# Fitting a nanobody to a DUF982 protein

The target, a DUF982 domain-containing protein from the Rhizobium/Agrobacterium group: MSVVVTTSASWRAPVLIRIGFGSSEAVRSPSEALDYLVERWPREVGDHHKIALHKCLVATTGAIPVEVAREAFISAAIEAYVLA

The starting nanobody: QVQLVESGGGLVQTGGSLRLSCAASGRTSSLRTVGWFRQAPGKEREFVSSIILIVDYPFYANSVKGRFTISRDNAKNTVYLQMNSLKAEDTAVYYCAASRRVLVNGGDESYYDYWGQGTQVTVSS

Backbone model:
Amino acid sequence: MSVVVTTSASWRAPVLIRIGFGSSEAVRSPSEALDYLVERWPREVGDHHKIALHKCLVATTGAIPVEVAREAFISAAIEAYVLA
Amino acid sequence: QVQLVESGGGLVQTGGSLRLSCAASGRTSSLRTVGWFRQAPGKEREFVSSIILIVDYPFYANSVKGRFTISRDNAKNTVYLQMNSLKAEDTAVYYCAASRRVLVNGGDESYYDYWGQGTQVTVSS
Repeated sequence: MSVVVTTSASWRAPVLIRIGFGSSEAVRSPSEALDYLVERWPREVGDHHKIALHKCLVATTGAIPVEVAREAFISAAIEAYVLA
Repeated sequence: QVQLVESGGGLVQTGGSLRLSCAASGRTSSLRTVGWFRQAPGKEREFVSSIILIVDYPFYANSVKGRFTISRDNAKNTVYLQMNSLKAEDTAVYYCAASRRVLVNGGDESYYDYWGQGTQVTVSS
């Protein structure tokens, strides 16, 4: 895995995404979201992608609520056309 | 495939400042985290600071918070450690290390793939 964290709380509800033509995938936490944002995200980097990287990282440190990172991740998924 | 070269070490009086540099070469686009570790004689190597490159997010050991600042040149390939208010206990060989992984709380040296040879910092009265 390209992201290493010691702990990460899960979101109350997963975010469903589809990258490419495969099945949809459930993303359950900021640390899982970071793996997608870093390694599997569509090539075009937008403003919401940058915000989601930052918010998910900060959430894994415990500095902000995990649900704030969830909202940022959803916005990035909409921007990238991967929200299922 | 990645080489790291530290520089900027030296002899300085207590209360003084030094800036360490870590210059990376080779396949640097694979790097995600850069960290600084230090080892004093007779002690185990310990975490000092790290930075997650994609977001420029820093981490610090408690013993250096408020005195040391890690940063990166926007041109990339060089990470700095600004060391202020130096104390005798800061005397050590300082190592730059890099990981291909995003390390949240990057204090576990086993996750670092590449290491420099170290630069000596000596703080005297």

The site combines the target's N-terminal strand with a largely hydrophobic helical surface. The nanobody's CDR3 lies along the strand, hydrogen bonding backbone to backbone with target Ser2 and Val4. CDR2 covers target Leu53, Leu57, Val58 and Thr61, while Arg32 in CDR1 forms a salt bridge with target Glu39.

All structures and outcomes here are computed predictions, untested by experiment. Residues are numbered sequentially along each chain, not by an antibody scheme. Every change is made in the binder, and each variant is compared with the template, the best design up to that point.

## CDR2 and its neighboring loops

What does I54Y/Y111L do to the starting design? It is a poorer predicted binder. In the template, Ile54 rests on target Leu53 and Tyr111 on target Val4. The variant has no reliable pose, so its contacts cannot say whether the bulkier residue at 54 or the smaller one at 111 is responsible.

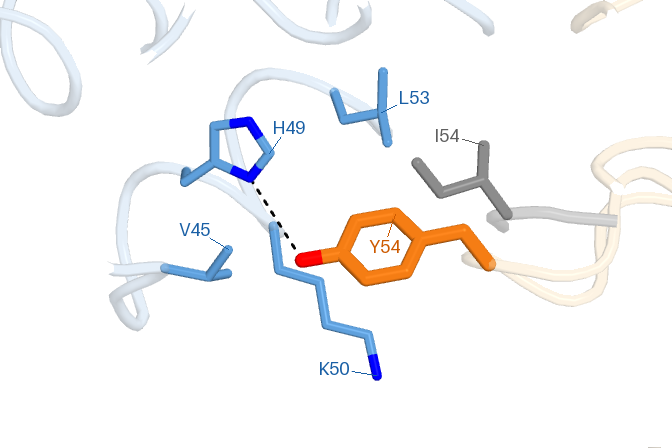
I54Y near target Lys50 and Leu53, with the old side chain in gray, the new one in orange and target residues in blue, as in all the close-ups. Each close-up shows one of several predicted models, with close polar atoms joined by dashes; some don't hold up in repeat predictions, and the text doesn't count them.

How does I52V/V102I fare? The pair is predicted to boost binding and becomes the template. Val52 keeps the contact with target Leu57, and binder Val104 picks up target Thr61. Val102 bonded to the target strand and packed against Val3 and Val38, whereas Ile102 only grazes target Val38 and Leu57 in this model. These contacts do not clearly explain the gain.

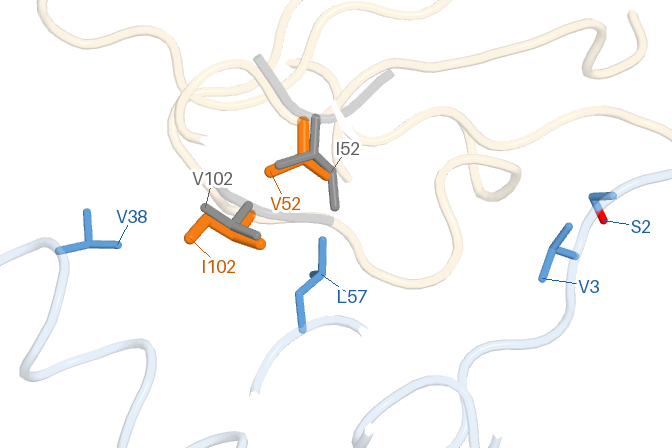
V102I and I52V with target Ser2, Val3, Val38 and Leu57.

What about R32K/T33A in CDR1? This is a predicted loss. Lys32 leans on target Val38 as arginine did, but the salt bridge to Glu39 disappears, and binder Val104 trades target Thr61 for Leu57. Neither residue at 33 holds a steady contact. Lysine may lack the reach and forked hydrogen-bonding tip that the bridge needs.

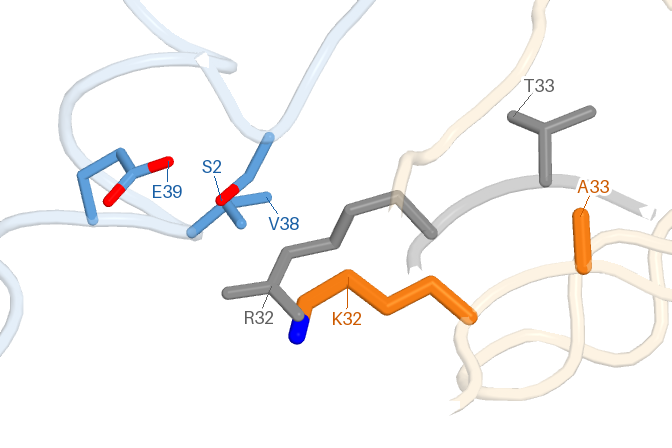
R32K and T33A with target Ser2, Val38 and Glu39.

What happens with I54V alone? The variant is a better predicted binder and takes over as the template. Ile54 touched only target Leu53, while Val54 touches Val38 as well. Dropping a single carbon seems to let the side chain settle between these two hydrophobic residues.

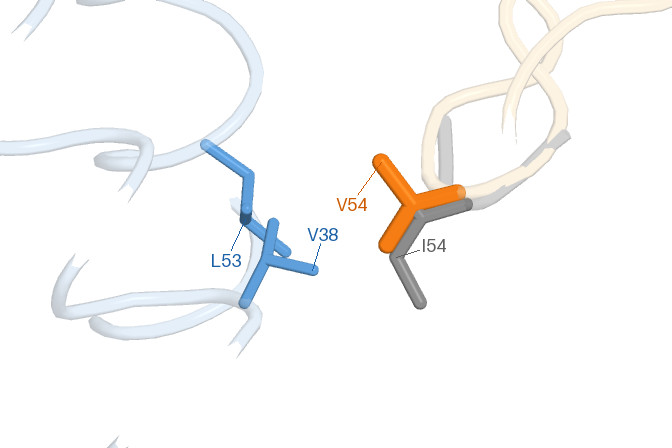
I54V with target Val38 and Leu53.

## The CDR3 strand and the CDR1 contact

How does CDR3 respond to N105P? It brings a large predicted loss. Asn105 brushed target Thr6, but Pro105 brushes Val4, and the whole pose shifts. Binder Ile102, which in this template bonds to the target strand, loses its backbone hydrogen bond to Ser2. Binder Arg101 leaves target Val4, and binder Val54 leaves Val38. New contacts, including ones to target Ser31 and Leu34, apparently do not compensate. Proline restricts the backbone, which may unsettle the strand pairing in this sequence context.

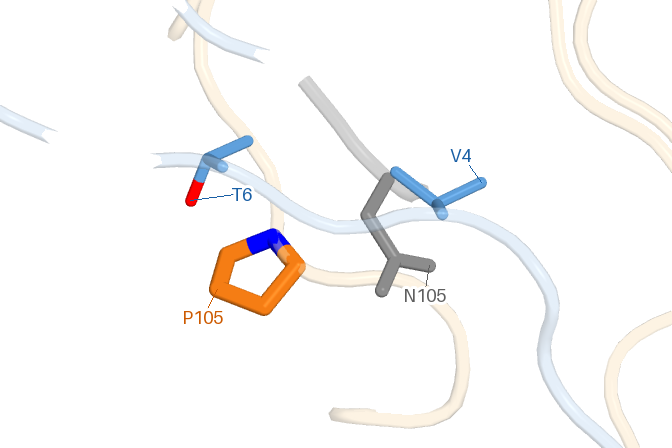
N105P with target Val4 and Thr6.

What follows from R32Y/R101P? The pair is predicted to diminish binding sharply. Tyr32 retains target Val38 but cannot form the salt bridge to Glu39. Pro101 contacts target Ser2 and Val4, just as arginine did, while binder Val54 loses both Val38 and Leu53. The missing charge and a stiffer CDR3 could each contribute.

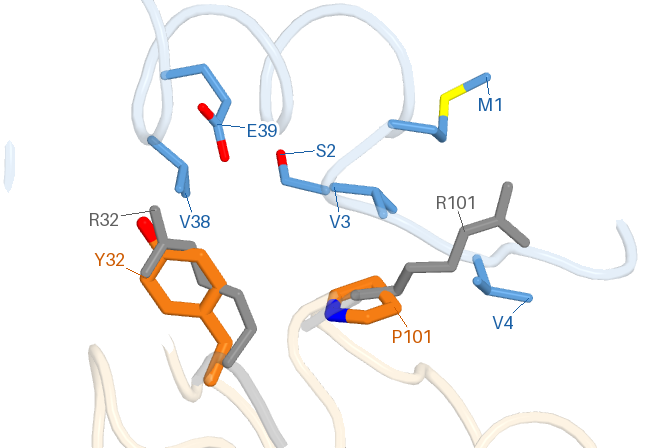
R101P and R32Y with target Met1 through Val4, Val38 and Glu39.

Next, what of V55R/I102H? It is a much poorer predicted binder, with no dependable pose. In the template, Val55 covers target Leu53, and Ile102 packs against Val3 and Val38 while its backbone bonds to Ser2 and Val4. Both changes put larger, polar groups against hydrophobic surface, a plausible mismatch in either place.

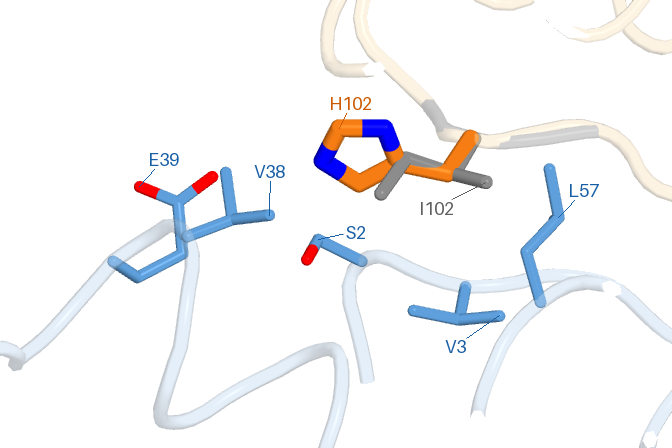
I102H near target Val3, Val38 and Leu57, with the variant superimposed on the template's pose.

What does R32N do by itself? The predicted loss is large. Short, neutral Asn32 makes no salt bridge to target Glu39 and hardly reaches Val38, and binder Val54 also slips off Val38. This single change shows that position 32 matters, probably because arginine supplies both a charged tip and a long stem to pack with.

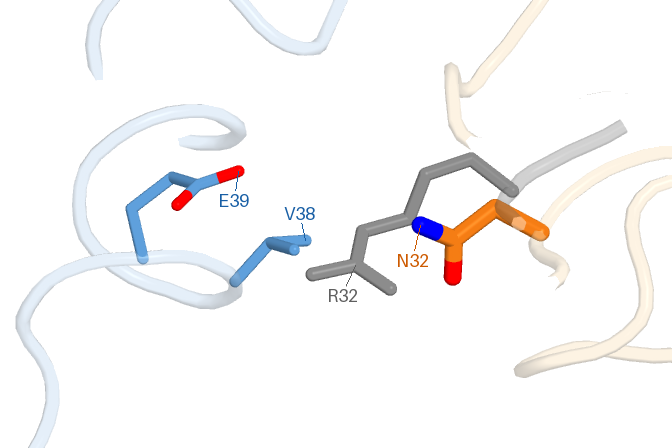
R32N with target Val38 and Glu39.

How does F59H/R101H/N105S compare? It is predicted to weaken binding greatly. His59 gives up phenylalanine's contact with target Thr61, and Ser105 loses the light touch on Thr6. His101 only skims target Met1, Ser2 and Val4, where arginine packed against the latter two. With binder Val54 also leaving target Val38, the interface thins in several places at once.

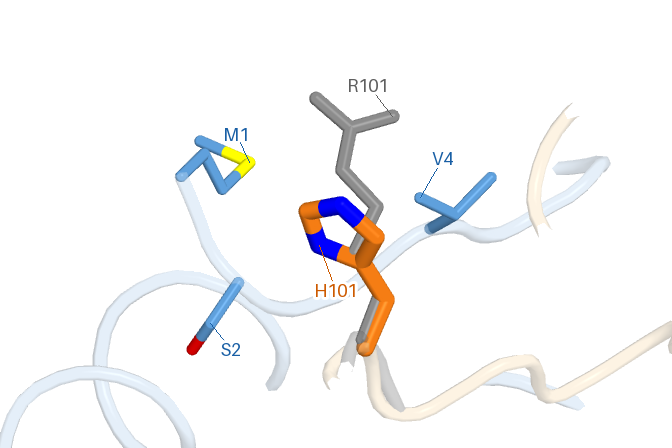
R101H with target Met1, Ser2 and Val4.

And R32K/R101S/I102T? This is a far poorer predicted binder, for which no convincing pose emerges. The changes replace the arginine paired with target Glu39, shorten the side chain lying over Ser2 and Val4, and bring a hydroxyl to the spot facing Val3 and Val38. Any of them could be costly.

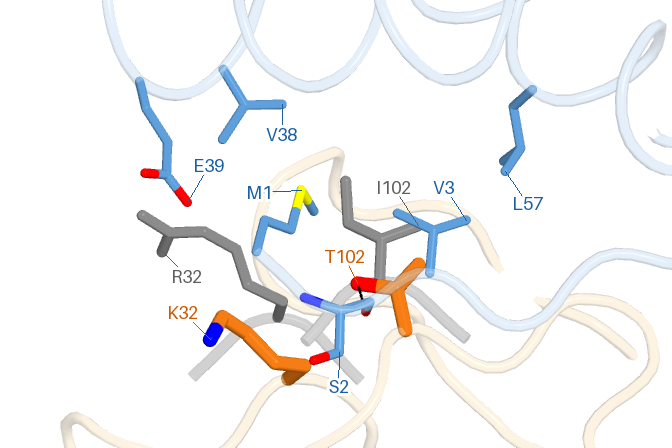
I102T and R32K near target Val3, Val38 and Glu39.

Does L103I make a difference? Predicted binding is essentially unchanged, and the template keeps Leu103. Isoleucine touches target Val4 more lightly than leucine, and binder Val54 loses target Val38. Position 103 seems to have some latitude, and that Val54 contact is evidently not decisive alone.

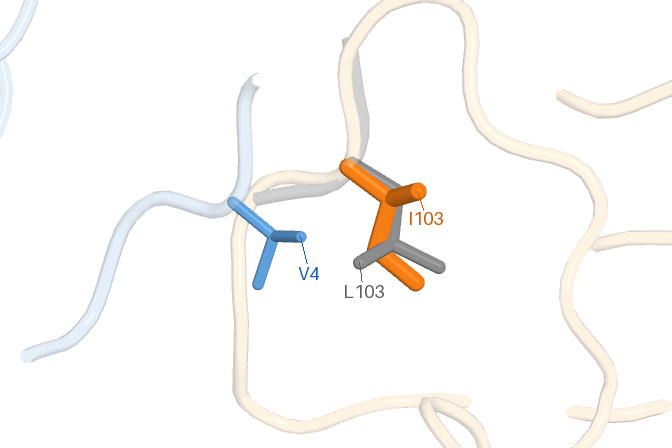
L103I with target Val4.

## The aromatic residues of CDR2

What is the effect of Y57V/I102V? It is a large predicted loss. Val102 preserves the backbone bonds and the packing of Ile102. Binder Val57 keeps target Leu57 but swaps Val58 for His54. Elsewhere, binder Arg32 and Val54 lose target Val38, and binder Val104 loses Thr60. Removing the tyrosine ring looks the likelier cause, though it is not tested alone.

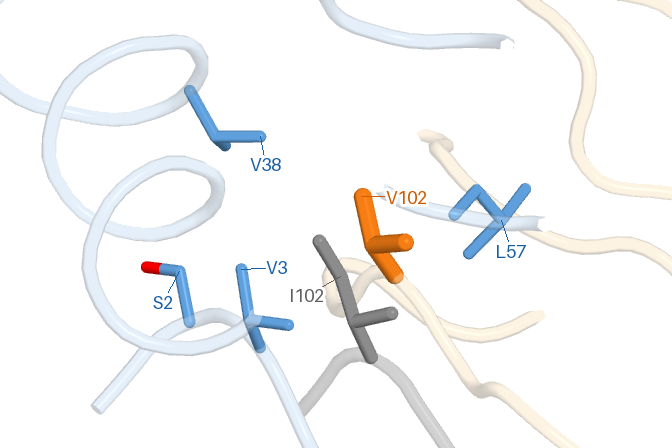
I102V with target Ser2, Val3, Val38 and Leu57.

Where does R32M/V54I/Y57F lead? It is predicted to diminish binding markedly. Phe57 keeps tyrosine's contacts with target Leu57 and Val58 and adds Thr61. However, Met32 holds neither target Glu39 nor Val38, and Ile54 retains only Leu53. Binder Val55 moves from target Leu53 to His54, while binder Arg101 and Val104 lose Val4 and Thr61, respectively. Since the variant gives up Arg32 and undoes I54V, it says little about phenylalanine itself.

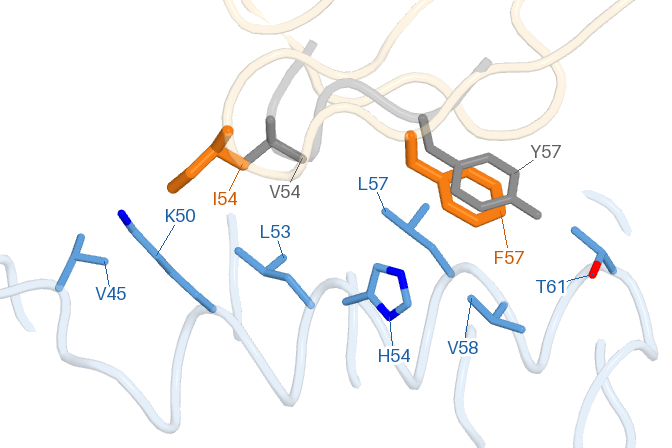
Y57F and V54I near target Leu53, Leu57, Val58 and Thr61.

What about Y57F/I102F/V104M? The result is a much poorer predicted binder whose placement is uncertain. Besides removing the hydroxyl from binder Tyr57, it enlarges both CDR3 residues whose backbones pair with the target strand. Ile102 packed against target Val3 and Val38, and Val104 against Val5, Thr60 and Thr61. Those spaces may be too tight for phenylalanine or methionine.

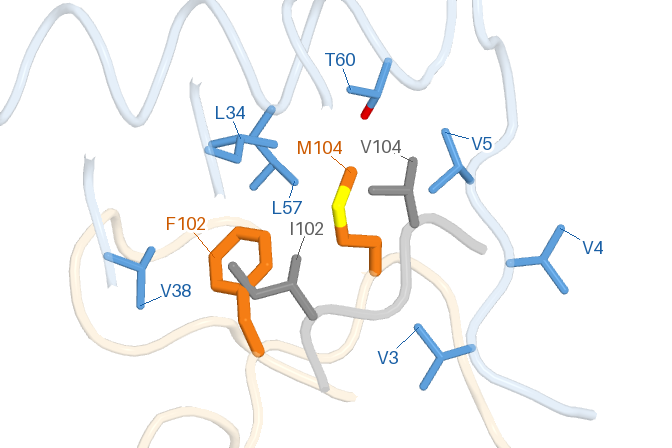
V104M and I102F near target Val3, Val5, Val38 and Thr60.

How does F59V play out? It is a predicted loss. Phe59 rests on target Thr61, but Val59 makes no lasting contact. Binder Val104 loses Thr61 too, although binder Val55 gains target Leu57. Valine is hydrophobic but probably too short to cover this end of the helix.

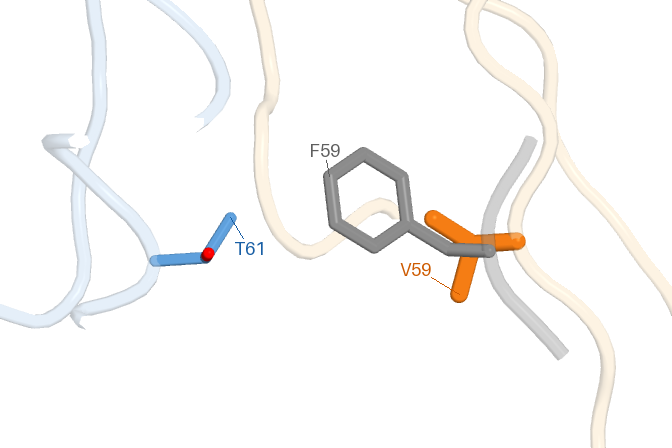
F59V with target Thr61.

## Along CDR3 and across the helical surface

What comes of S30R/N105P/D108L? It is a predicted gain and becomes the template. Pro105 packs against target Thr6, which asparagine only brushed. Leu108 lies on target Val4 and Thr6, where aspartate had no steady contact, and binder Val104 adds a backbone hydrogen bond to Thr6. Position 30 stays clear of the target before and after.

N105P alone was a large predicted loss, so its companions matter. Leu108 may hold the loop against the strand in a shape that suits proline, although an indirect role for Arg30 cannot be excluded.

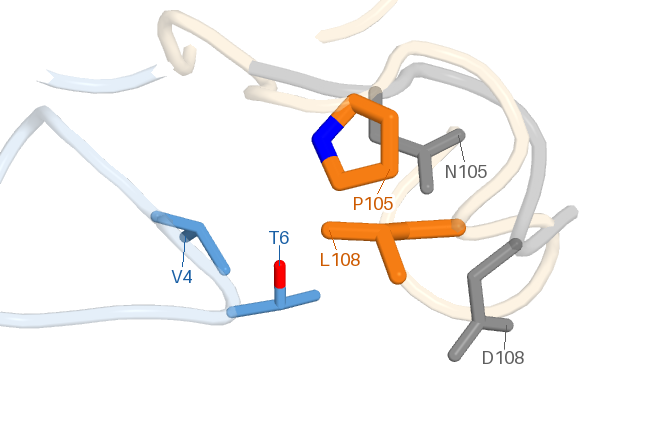
N105P and D108L with target Val4 and Thr6.

What does V55L do on this template? Predicted binding stays about level, so Val55 remains. Leucine keeps valine's contacts with target Leu53 and Leu57 and adds His54. There appears to be room here, but an extra contact need not mean a better design.

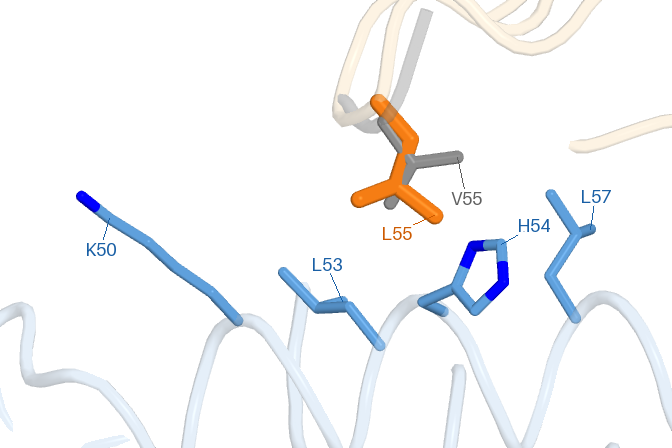
V55L with target Lys50, Leu53, His54 and Leu57.

How does R32F/Y57N/I102P fare? The predicted loss is severe, and the variant has no trustworthy pose. Phe32 cannot form a salt bridge with target Glu39, and Asn57 lacks the ring that covered target Leu57 and Val58. Pro102 has no backbone NH, which likely disrupts the pairing that Ile102 made with target Ser2 and Val4.

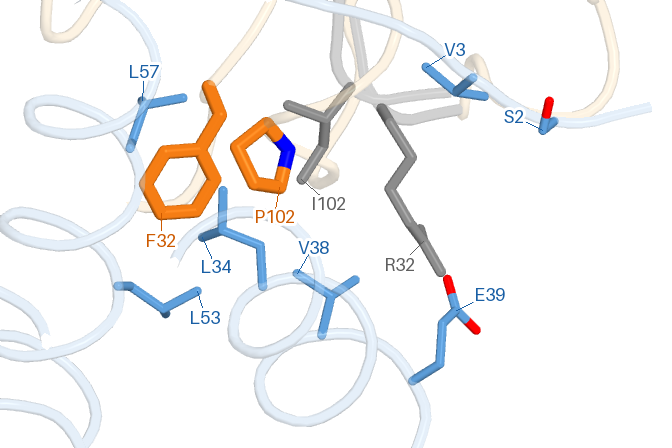
I102P and R32F near target Ser2, Val3, Val38 and Glu39.

What happens with R101S/I102V? The pair is predicted to diminish binding greatly, and its pose is unresolved. Arg101 lay across target Ser2 and Val4, while Ile102 bonded to their backbones and packed against Val3. Valine at 102 has supported that pairing in other designs, so suspicion falls on the short Ser101, though the changes are not separated.

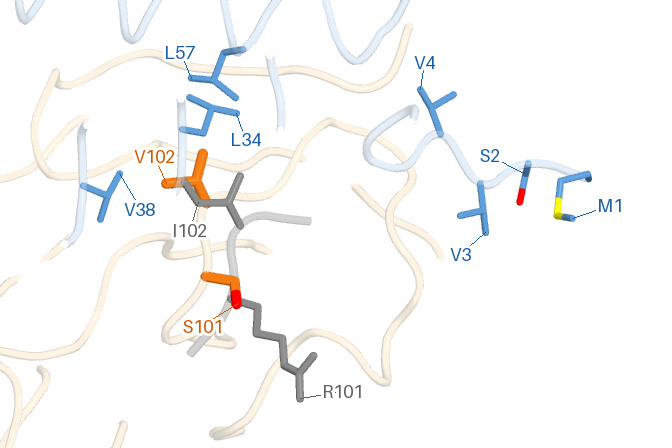
I102V and R101S near target Ser2, Val3, Val4 and Val38.

## What this target wants

The best design carries S30R/I52V/I54V/V102I/N105P/D108L. It is a far better predicted binder than the starting nanobody, and its interface is modelled with confidence.

Its sequence: QVQLVESGGGLVQTGGSLRLSCAASGRTSRLRTVGWFRQAPGKEREFVSSIVLVVDYPFYANSVKGRFTISRDNAKNTVYLQMNSLKAEDTAVYYCAASRRILVPGGLESYYDYWGQGTQVTVSS

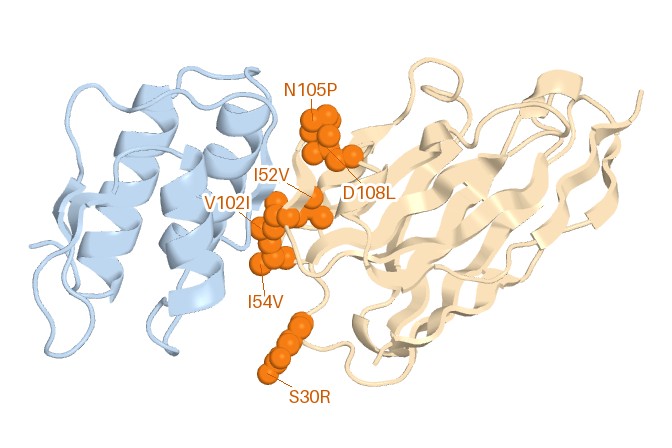
The final complex, with the target in pale blue, the binder in pale orange and side chains that differ from the start as orange spheres.

The predictions favor a CDR3 that pairs with the target's N-terminal strand, through backbone bonds from binder position 102 to Ser2 and Val4 and from 104 to Val4 and Thr6. Compact, branched hydrophobic residues suit these positions, as in Ile102 and Val104. Binder Arg101, Leu103, Leu108 and Tyr111 cover target Val4, and Pro105 is favored only in the company of Leu108 and Arg30.

Over the helices, the predictions favor small hydrophobic residues at binder positions 52 and 54, valine or leucine at 55, and the rings of Tyr57 and Phe59 against target Leu57, Val58 and Thr61. Binder position 32 calls for arginine, the only residue tried that forms the salt bridge to target Glu39.

The changes to avoid are replacing Arg32 or Arg101, shrinking the CDR2 rings, and putting polar, aromatic or proline residues at 102. The evidence is firmest for positions 32 and 59, each changed alone, while the other warnings rest on variants with several changes.